The target is ComFC, a competence protein from Bacillaceae, the family that includes *Bacillus subtilis*, where competence is the ability to take up DNA from outside the cell. The sequence used here may be a single domain of it.

Target sequence: MKCGRPDGDGICPDCRQWQVTNPGLLEWNRSVFSYEEAAKDFVARWKYRGDYALLEALIPEVQRIFKREQLGEVSFLAVPLSIEREKERGFNQSEAIIHHLGLKPIHAFKRVHSGKQAKKGRQGRLRGINPFSLVTEVDGPCVIVDDIYTTGRTIRHMAALLKQSGCPAVYSFTLFR

The site is formed by helices and nearby loops. It mixes greasy and aromatic residues (F33, Y35, F42, W46, L58, P60) with positive ones (R45, R49, R64) and negative ones (E37, D41, D51, E56, E61). A binder here must therefore cover greasy patches and match charges at the same time.

The starting design is a 63-residue minibinder that meets the site with two helices and the loop between them.

Starting design: MTPKQKRLTRFIEILNEFIAEVEQELADAPDNPDAKYTPAQYRRILRDYRRLRSTTKAMLAAQ

Predicted starting complex, target first:
């Protein structure tokens, strides 16, 4: 099971930890950029251009990745905006990716308010709390779409809700790793 | 040109510009104490950029 991180020993430390604690939660993650510095460099240069949305630039590679994986019929789920991202962007990047694929995003999740949790900081209690709730039924295999994977914590919290509700397979896709 | 063809064409133009910029930065890196990356890192960046350009050109050609 690969998270799209550049190949060292095939599985990154975070993926190994998730396999121990939550086996079978996520089938795989795939990302457009495989080299972190290339992704950072592109975003930095792109900011000074501003002519087109970054997403439109990356859609051909997104389509190629999905064609290669041969997923068949799957539902595409948007990640709800955080309060911070809403203030910065004013739009949902996850939703936009799905729209550019010619698909309708499914808004199966909402964020649970974490006012008290935010005040407590990064306590061990926050590490175990799922910041999402499921608000609609997802009957078949699905892909969670987001812009950044990093350790996969956000995606795995959402995948846990889907598996608990009976979703047979959960995948993820991000622009960046 | 359709809107999609126009977007693909513009992205190829942007990638050409970024590739040219990174190629120049790589060429200058031995004599530039302020270089952002090592030569190996620059070459990896170029590899990803060139791959994206190639896939974008293929998508445009399929239109």
């Amino acid at each position: 099971m690969k998270c799209g991180r550049p190949d060292g020993d095939g599985i990154c430390p975070d993926c190994r930890q998730w396999q121990v604690t939550n086996p079978g939660l996520l089938e795989w993650n795939r990302s457009v950029f495989s080299y972190e510095e290339a992704a950072k460099d592109f975003v930095a240069r792109w900011k000074y251009r501003g002519d087109y949305a970054l997403l439109e630039a990356l859609i051909p590679e997104v389509q190629r990745i999905f064609k290669r994986e041969q997923l068949g019929e799957v539902s595409f789920l948007a990640v709800p905006l955080s309060i911070e991202r809403e203030k910065e962007r004013g739009f949902n990047q996850s939703e936009a990716i799905i729209h550019h694929l010619g698909l309708k995003p499914i808004h199966a999740f909402k964020r649970v308010h974490s006012g008290k949790q935010a005040k407590k900081g990064r306590q061990g209690r926050l590490r175990g709390i799922n910041p999402f709730s499921l608000v609609t039924e997802v009957d078949g295999p699905c892909v969670i779409v987001d812009d950044i994977y990093t350790t996969g914590r956000t995606i795995r919290h959402m995948a846990a809700l889907l598996k608990q509700s009976g979703c047979p397979a959960v995948y993820s896709f991000t622009l960046f790793r | 040109m359709t809107p999609k063809q126009k977007r693909l064409t513009r992205f190829i133009e942007i990638l050409n510009e970024f590739i040219a910029e990174v190629e120049q930065e790589l060429a200058d890196a031995p004599d530039n104490p302020d270089a952002k990356y090592t030569p190996a890192q620059y070459r990896r960046i170029l590899r990803d950029y060139r791959r994206l350009r190639s896939t974008t050109k293929a998508m445009l050609a399929a239109q």

On its helix 1, F11, L15 and F18 packed around the target's F42, while R7, R10, E17 and E21 formed salt bridges with the target's E56, D51, R49 and R45. On helix 2, I45 packed on Y35 and A38, L52 on F33 and L58, and R51 paired with E61.

All structures and effects described here are plausible predictions from a computer model, and none has been tested by experiment. Each candidate is compared with the parent, meaning the best design so far, and replaces it only if predicted to be better.

### Candidate 1: R7Q/L8F/L52K

The mutations R7Q, L8F and L52K together made the binder less likely to bind, by the model, so the parent stayed. In the parent, R7 packed on the target's Y52 and paired with E56, L52 packed on F33 and L58, and L8 had no lasting contact. The model could not place the new side chains reliably. Glutamine has no charge to offer E56 and lysine is a poor match for a greasy patch, which may explain the loss.

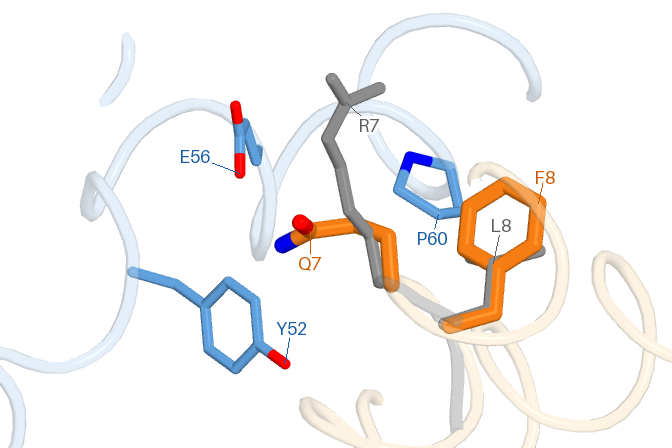
R7Q and L8F near the target's Y52, E56 and P60, with the old side chains gray, the new ones orange and the target's residues blue. Here and below, any dashes link polar atoms that lie close in one sampled model; only those that persist from model to model count as bonds in the text.

### Candidate 2: R44I

R44I, a single mutation on helix 2, was predicted to improve binding, and it became the new parent. R44 had packed on the target's Y35; I44 packed on E37 instead, and the whole binder shifted. The binder's D48 now packed on Y35, while I45 lost its contact there and R51 lost its salt bridge with E61. The contacts show losses as well as gains, so they do not clearly explain the improvement.

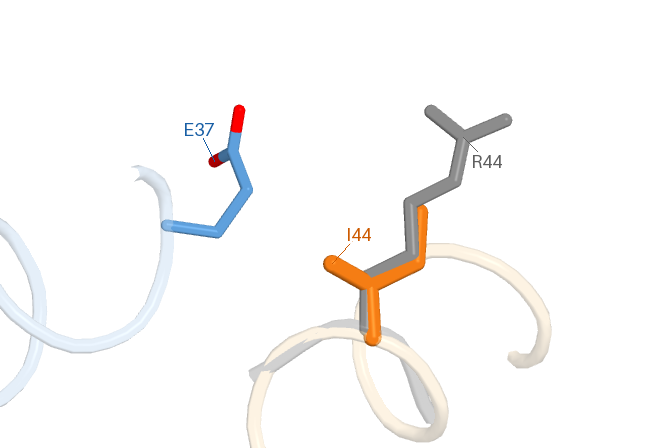
R44I near the target's E37.

### Candidate 3: F18M

With F18M alone, the candidate was expected to be a weaker binder than the parent, which was kept. F18, on helix 1, packed on the target's F42, R45 and R49. The model gave no trustworthy placement for M18. Methionine is greasy too, but it has no aromatic ring, and that may be what this spot missed.

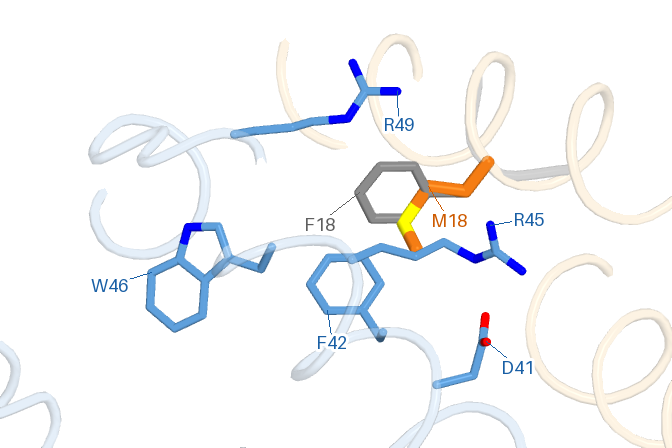
F18M near the target's D41, F42, R45, W46 and R49.

### Candidate 4: F18M/A58R

F18M returned, now joined by A58R, and the pair was predicted to impair binding severely; the parent did not change. A58, late in helix 2, had touched nothing on the target for long. F18M alone had cost less against this same parent, so the extra loss seems to come with A58R. The contacts do not show why, as neither new side chain was placed with confidence.

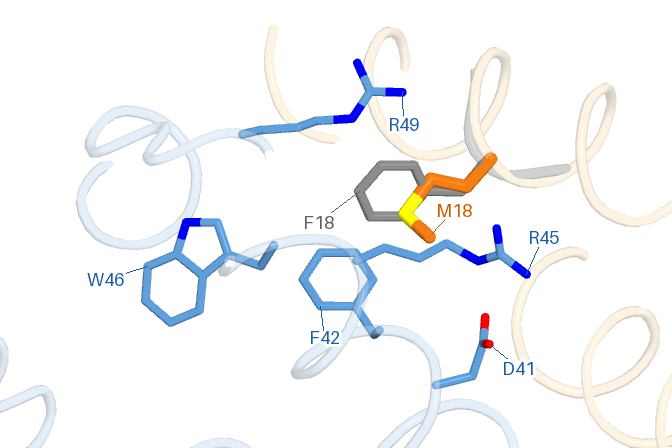
F18M near the target's D41, F42, R45, W46 and R49.

### Candidate 5: R7T/F11I/T56V

R7T, F11I and T56V in combination were predicted to diminish binding greatly, leaving the parent in place. F11 sat in a greasy pocket of the target made by F33, F42, L54, A57 and L58, and R7 packed on E56 and P60. T56 had no steady contact. The new interface could not be modelled with certainty. Isoleucine keeps the grease but loses the aromatic ring, and threonine is shorter than arginine and uncharged; either could have contributed.

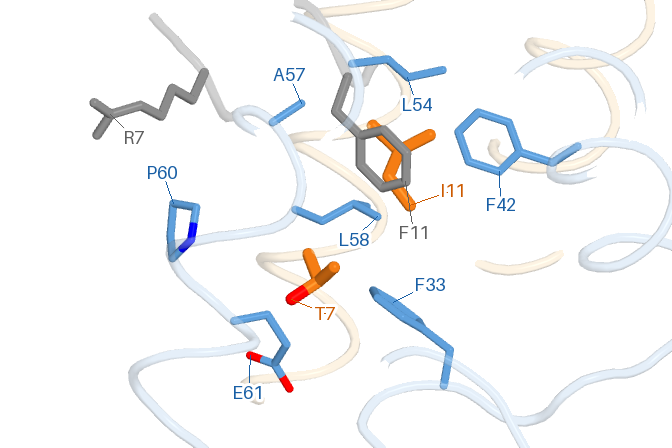
F11I and R7T near the target's F33, F42, L54, A57, L58, P60 and E61.

### Candidate 6: F18D/Y37H

Combining F18D with Y37H made binding far less likely, by the model, and the parent carried on. F18 packed on the target's F42, R45 and R49, while Y37, in the loop, packed on D41 and hydrogen-bonded to it. Neither replacement had a dependable position. Aspartate might attract the arginines, but it is a poor partner for greasy F42, a likely reason for the drop.

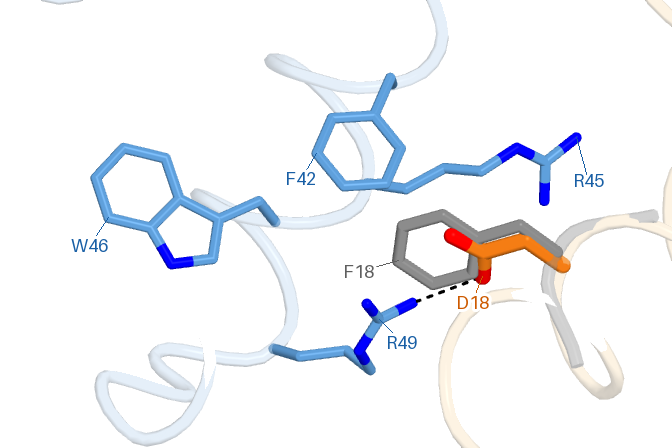
F18D near the target's F42, R45, W46 and R49.

### Candidate 7: R10F/F11Y

The neighboring mutations R10F and F11Y gave a candidate expected to be a weaker binder, so the parent was retained. R10 had formed a salt bridge with the target's D51, and F11 had filled the pocket around F42 and L58. The model was unsure where the new rings went. Phenylalanine cannot pair with D51, which probably hurt, though the share due to F11Y is unknown.

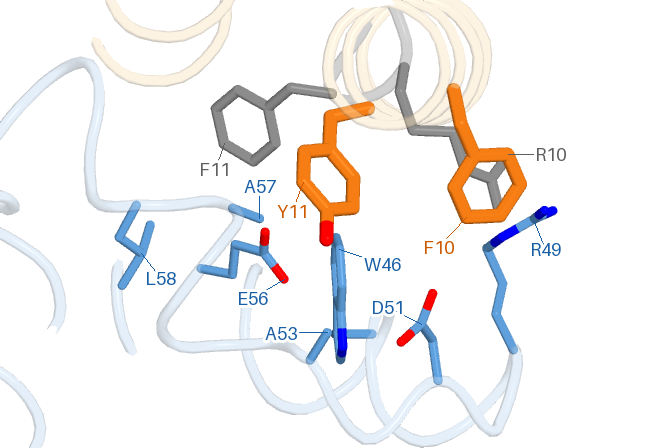
F11Y and R10F near the target's W46, R49, D51, A53, E56, A57 and L58.

### Candidate 8: E21V/Y37E/T55S

E21V, Y37E and T55S were together predicted to impair binding by a wide margin, and the parent held. E21 had made salt bridges with the target's R45 and R49, and Y37 had bonded to D41; T55 had no steady contact. No reliable new contacts emerged. The charges offer a likely reason: valine cannot pair with arginines, and glutamate should repel D41.

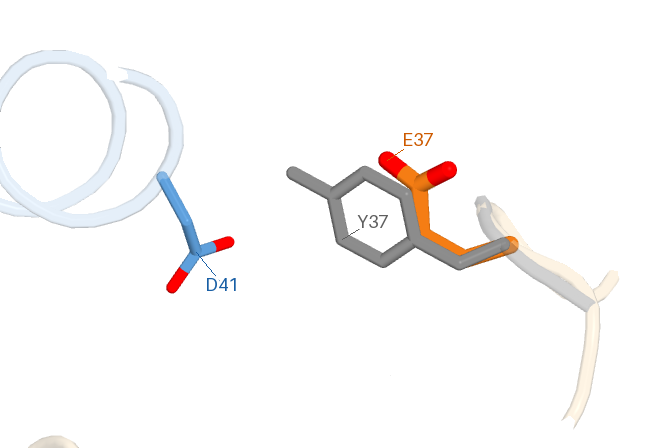
Y37E near the target's D41.

### Candidate 9: F11A/V22T/D48W

F11A, V22T and D48W together were predicted to boost binding strongly, and this candidate became the parent. A11 gave up nearly all of F11's packing, keeping only a light touch on the target's A53 and L54. T22 gained a hydrogen bond to R45, and W48 packed on F33, A38 and F42, where D48 had met Y35 and A38. The binder also shifted, bringing R7 onto A53, L8 onto E56 and I14 onto R49. The large aromatic W48 may have made up for the lost F11, but the three mutations were not tested apart.

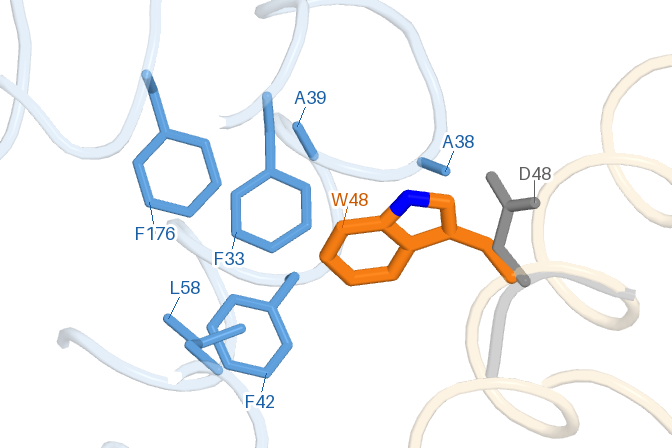
D48W near the target's F33, A38, A39, F42, L58 and F176.

### Candidate 10: K36A/L52Y/T55W

K36A, L52Y and T55W made a candidate much less likely to bind, by the model, and the parent was unchanged. K36A removed a positive charge lying close to the target's R45, and Y52 packed on F42 and L58 just as L52 had. W55 packed on F33, whereas T55 had packed on P60. Elsewhere, F18 and W48 both lost their packing on F42. The bulk of W55 may have disturbed that packing, though the mutations cannot be separated.

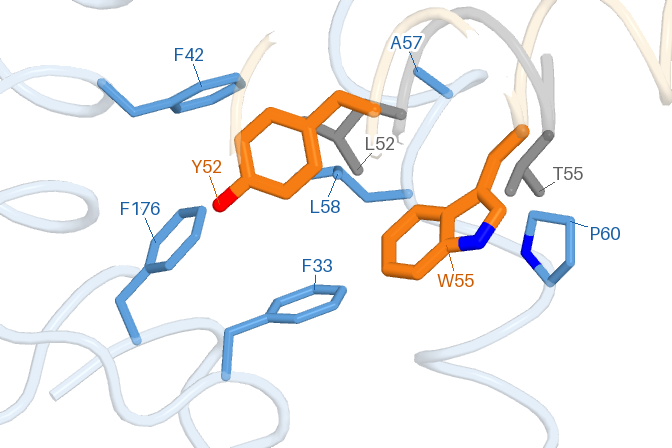
L52Y and T55W near the target's F33, F42, A57, L58, P60 and F176.

### Candidate 11: A11F/W48Y

A11F, which restored the original residue, and W48Y were together predicted to improve binding, and the result became the parent. F11 packed on the target's F42, W46 and A57. Y48 packed on F33, Y35 and A38 and hydrogen-bonded to both the side chain and the backbone of S34. The binder shifted again, and R7's backbone gained a hydrogen bond to Y52. Tyrosine pairs an aromatic ring with a polar hydroxyl, which seems to suit this mixed spot.

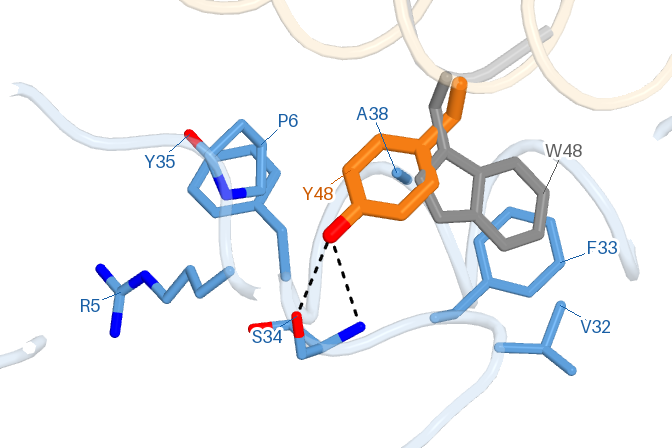
W48Y near the target's R5, P6, V32, F33, S34, Y35 and A38.

### Candidate 12: I45Y/T55W

The pair I45Y and T55W was expected to be a far weaker binder, so the parent remained. I45 had packed on the target's E37, A38 and D41, and T55 on P60, E61 and R64, with a hydrogen bond to E61. The model could not settle either new ring. Both are much bulkier than what they replaced and may not have fitted. T55W had also been part of candidate 10, but it was never tried alone.

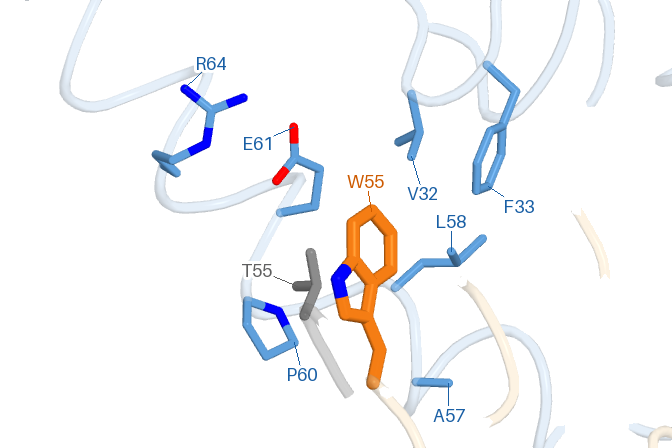
T55W near the target's V32, F33, A57, L58, P60, E61 and R64.

### Candidate 13: Y48H/Y49I

Y48H and Y49I, side by side on helix 2, were predicted to diminish binding sharply, and the parent was kept. Y48 had packed on the target's F33, Y35 and A38 and bonded to S34. Y49 had bonded to D41 and to the backbone of F42, while packing on F42 and R45. The new contacts were too uncertain to read. Isoleucine's side chain cannot hydrogen-bond, so Y49's bonds were probably lost.

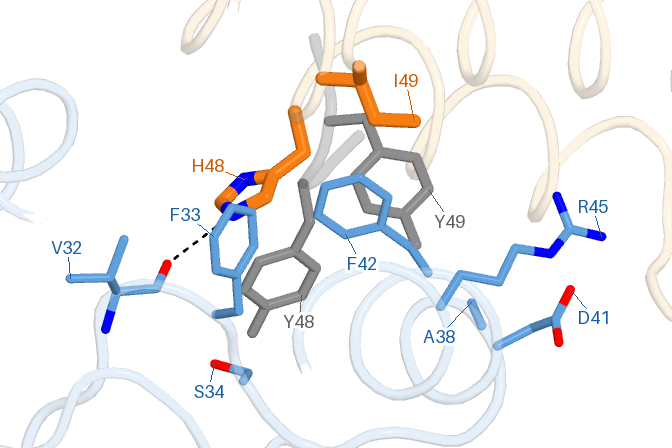
Y48H and Y49I near the target's V32, F33, S34, A38, D41, F42 and R45.

### Candidate 14: E17Q/F18L

With E17Q and F18L, binding became much less likely, by the model; the parent stood. E17 had formed a salt bridge with the target's R49, and F18 had packed on F42, R45, W46 and R49. Neither new side chain was placed convincingly. Glutamine lacks the charge for R49, and leucine lacks the aromatic ring, so both changes may have hurt.

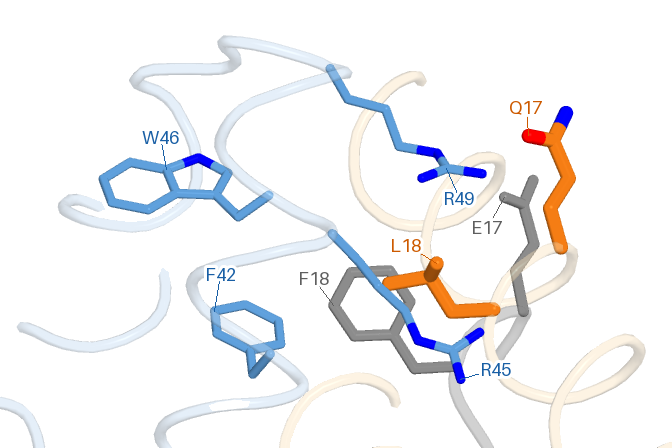
F18L and E17Q near the target's F42, R45, W46 and R49.

### Candidate 15: Y49I/R51M

Y49I, seen in candidate 13, came back with R51M, and the two were predicted to impair binding heavily. The parent was not replaced. Y49 had bonded to the target's D41 and the backbone of F42, and R51 had paired with E61 despite lying near the like-charged R64. The modelled interface was again unclear. Methionine has no charge for E61, a plausible part of the loss.

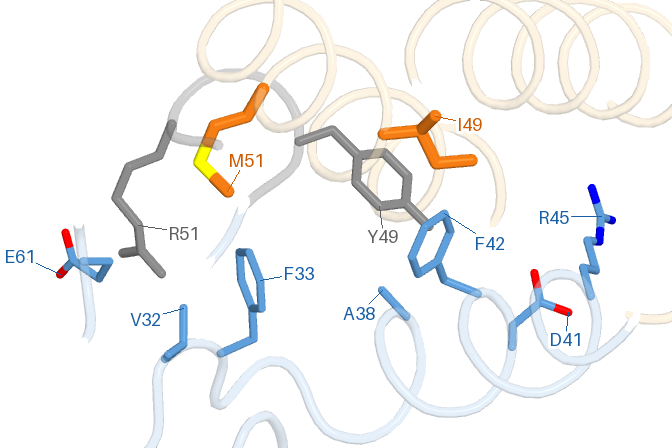
Y49I and R51M near the target's V32, F33, A38, D41, F42, R45 and E61.

### Candidate 16: I14V/R51W

I14V and R51W yielded a candidate expected to bind far more weakly, and the parent was left as it was. V14 still packed on the target's W46, as I14 had. W51 packed on V32, L58 and E61, but the salt bridge between R51 and E61 was gone. On helix 1, E17 lost its salt bridge with R49, and R7 and R10 lost their contacts with Y52. The added packing apparently did not repay the lost charge pairs.

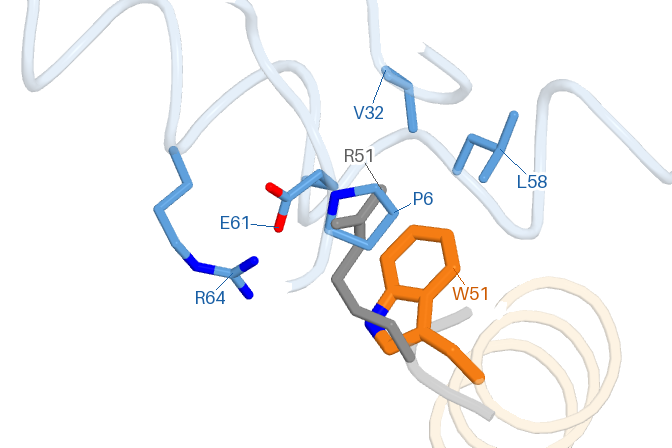
R51W near the target's P6, V32, L58, E61 and R64.

### Candidate 17: I45T/R47K/L52A

I45T, R47K and L52A together were predicted to weaken binding greatly, and the parent stayed. I45 had packed on the target's E37, A38 and D41, and L52 on F33, L58 and E61; R47 had no steady contact. The new side chains could not be located with confidence. Threonine and alanine are smaller or less greasy than the residues they replaced, so they probably covered the target less well.

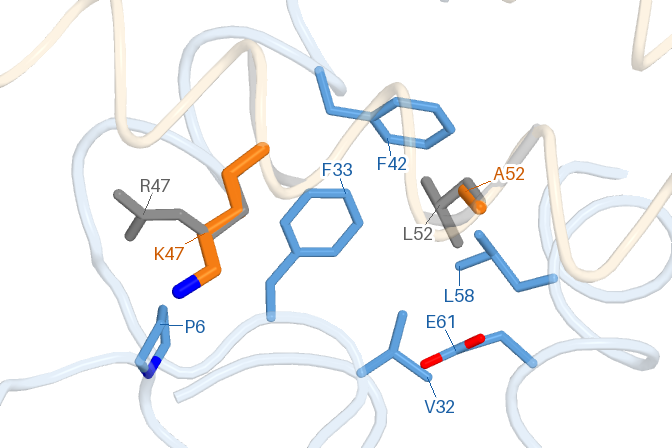
L52A and R47K near the target's P6, V32, F33, F42, L58 and E61.

### The best design

The best design overall was candidate 11. It differs from the starting design by R44I, V22T and D48Y, with F11 back in place, and is predicted to be a much stronger binder than the start.

Final design: MTPKQKRLTRFIEILNEFIAETEQELADAPDNPDAKYTPAQYRIILRYYRRLRSTTKAMLAAQ

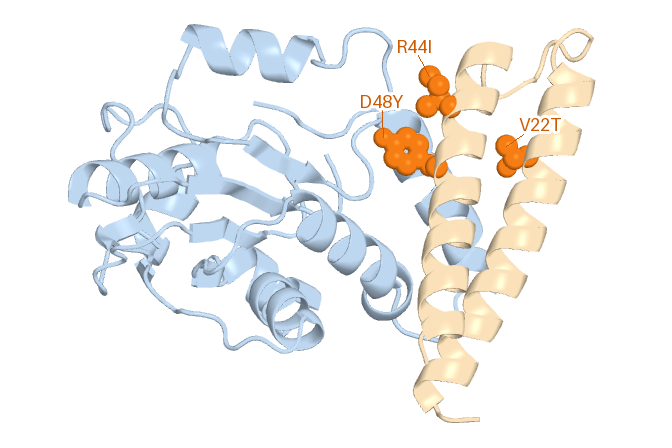
The whole final complex, with the target pale blue, the binder pale orange and the side chains that differ from the start shown as orange spheres.

### What this target wants from a binder

On helix 1, the predictions favor an aromatic residue at position 18, against the target's F42, R45, W46 and R49. F18M failed alone, and leucine and aspartate failed in combinations. Phenylalanine also looks best at 11, though less surely: isoleucine and tyrosine lost in company, while alanine was tolerated when D48W arrived with it.

Around these, charges should be matched: positive at 7 and 10 for the target's E56 and D51, negative at 17 and 21 for R49 and R45. Every loss of these charges came with a poorer prediction, but always alongside other mutations. T22 adds a hydrogen bond to R45, though its own value was never isolated.

On helix 2, isoleucine at 44 has the clearest support, since R44I helped alone. Position 48 favors a large aromatic, and tyrosine, which also bonds to S34, is in the best design. Tyrosine at 49 and in the loop at 37 serves the target's D41. Greasy, mid-sized residues suit 45 and 52, arginine at 51 pairs with E61, and small threonine suits 55. The evidence for these comes from combined mutations, so it is suggestive only.

The predictions advise against giving up a charge pair for extra grease, placing a negative charge beside D41, or putting tryptophan at 55. Even positions without contacts deserve care, as A58R seemed to show.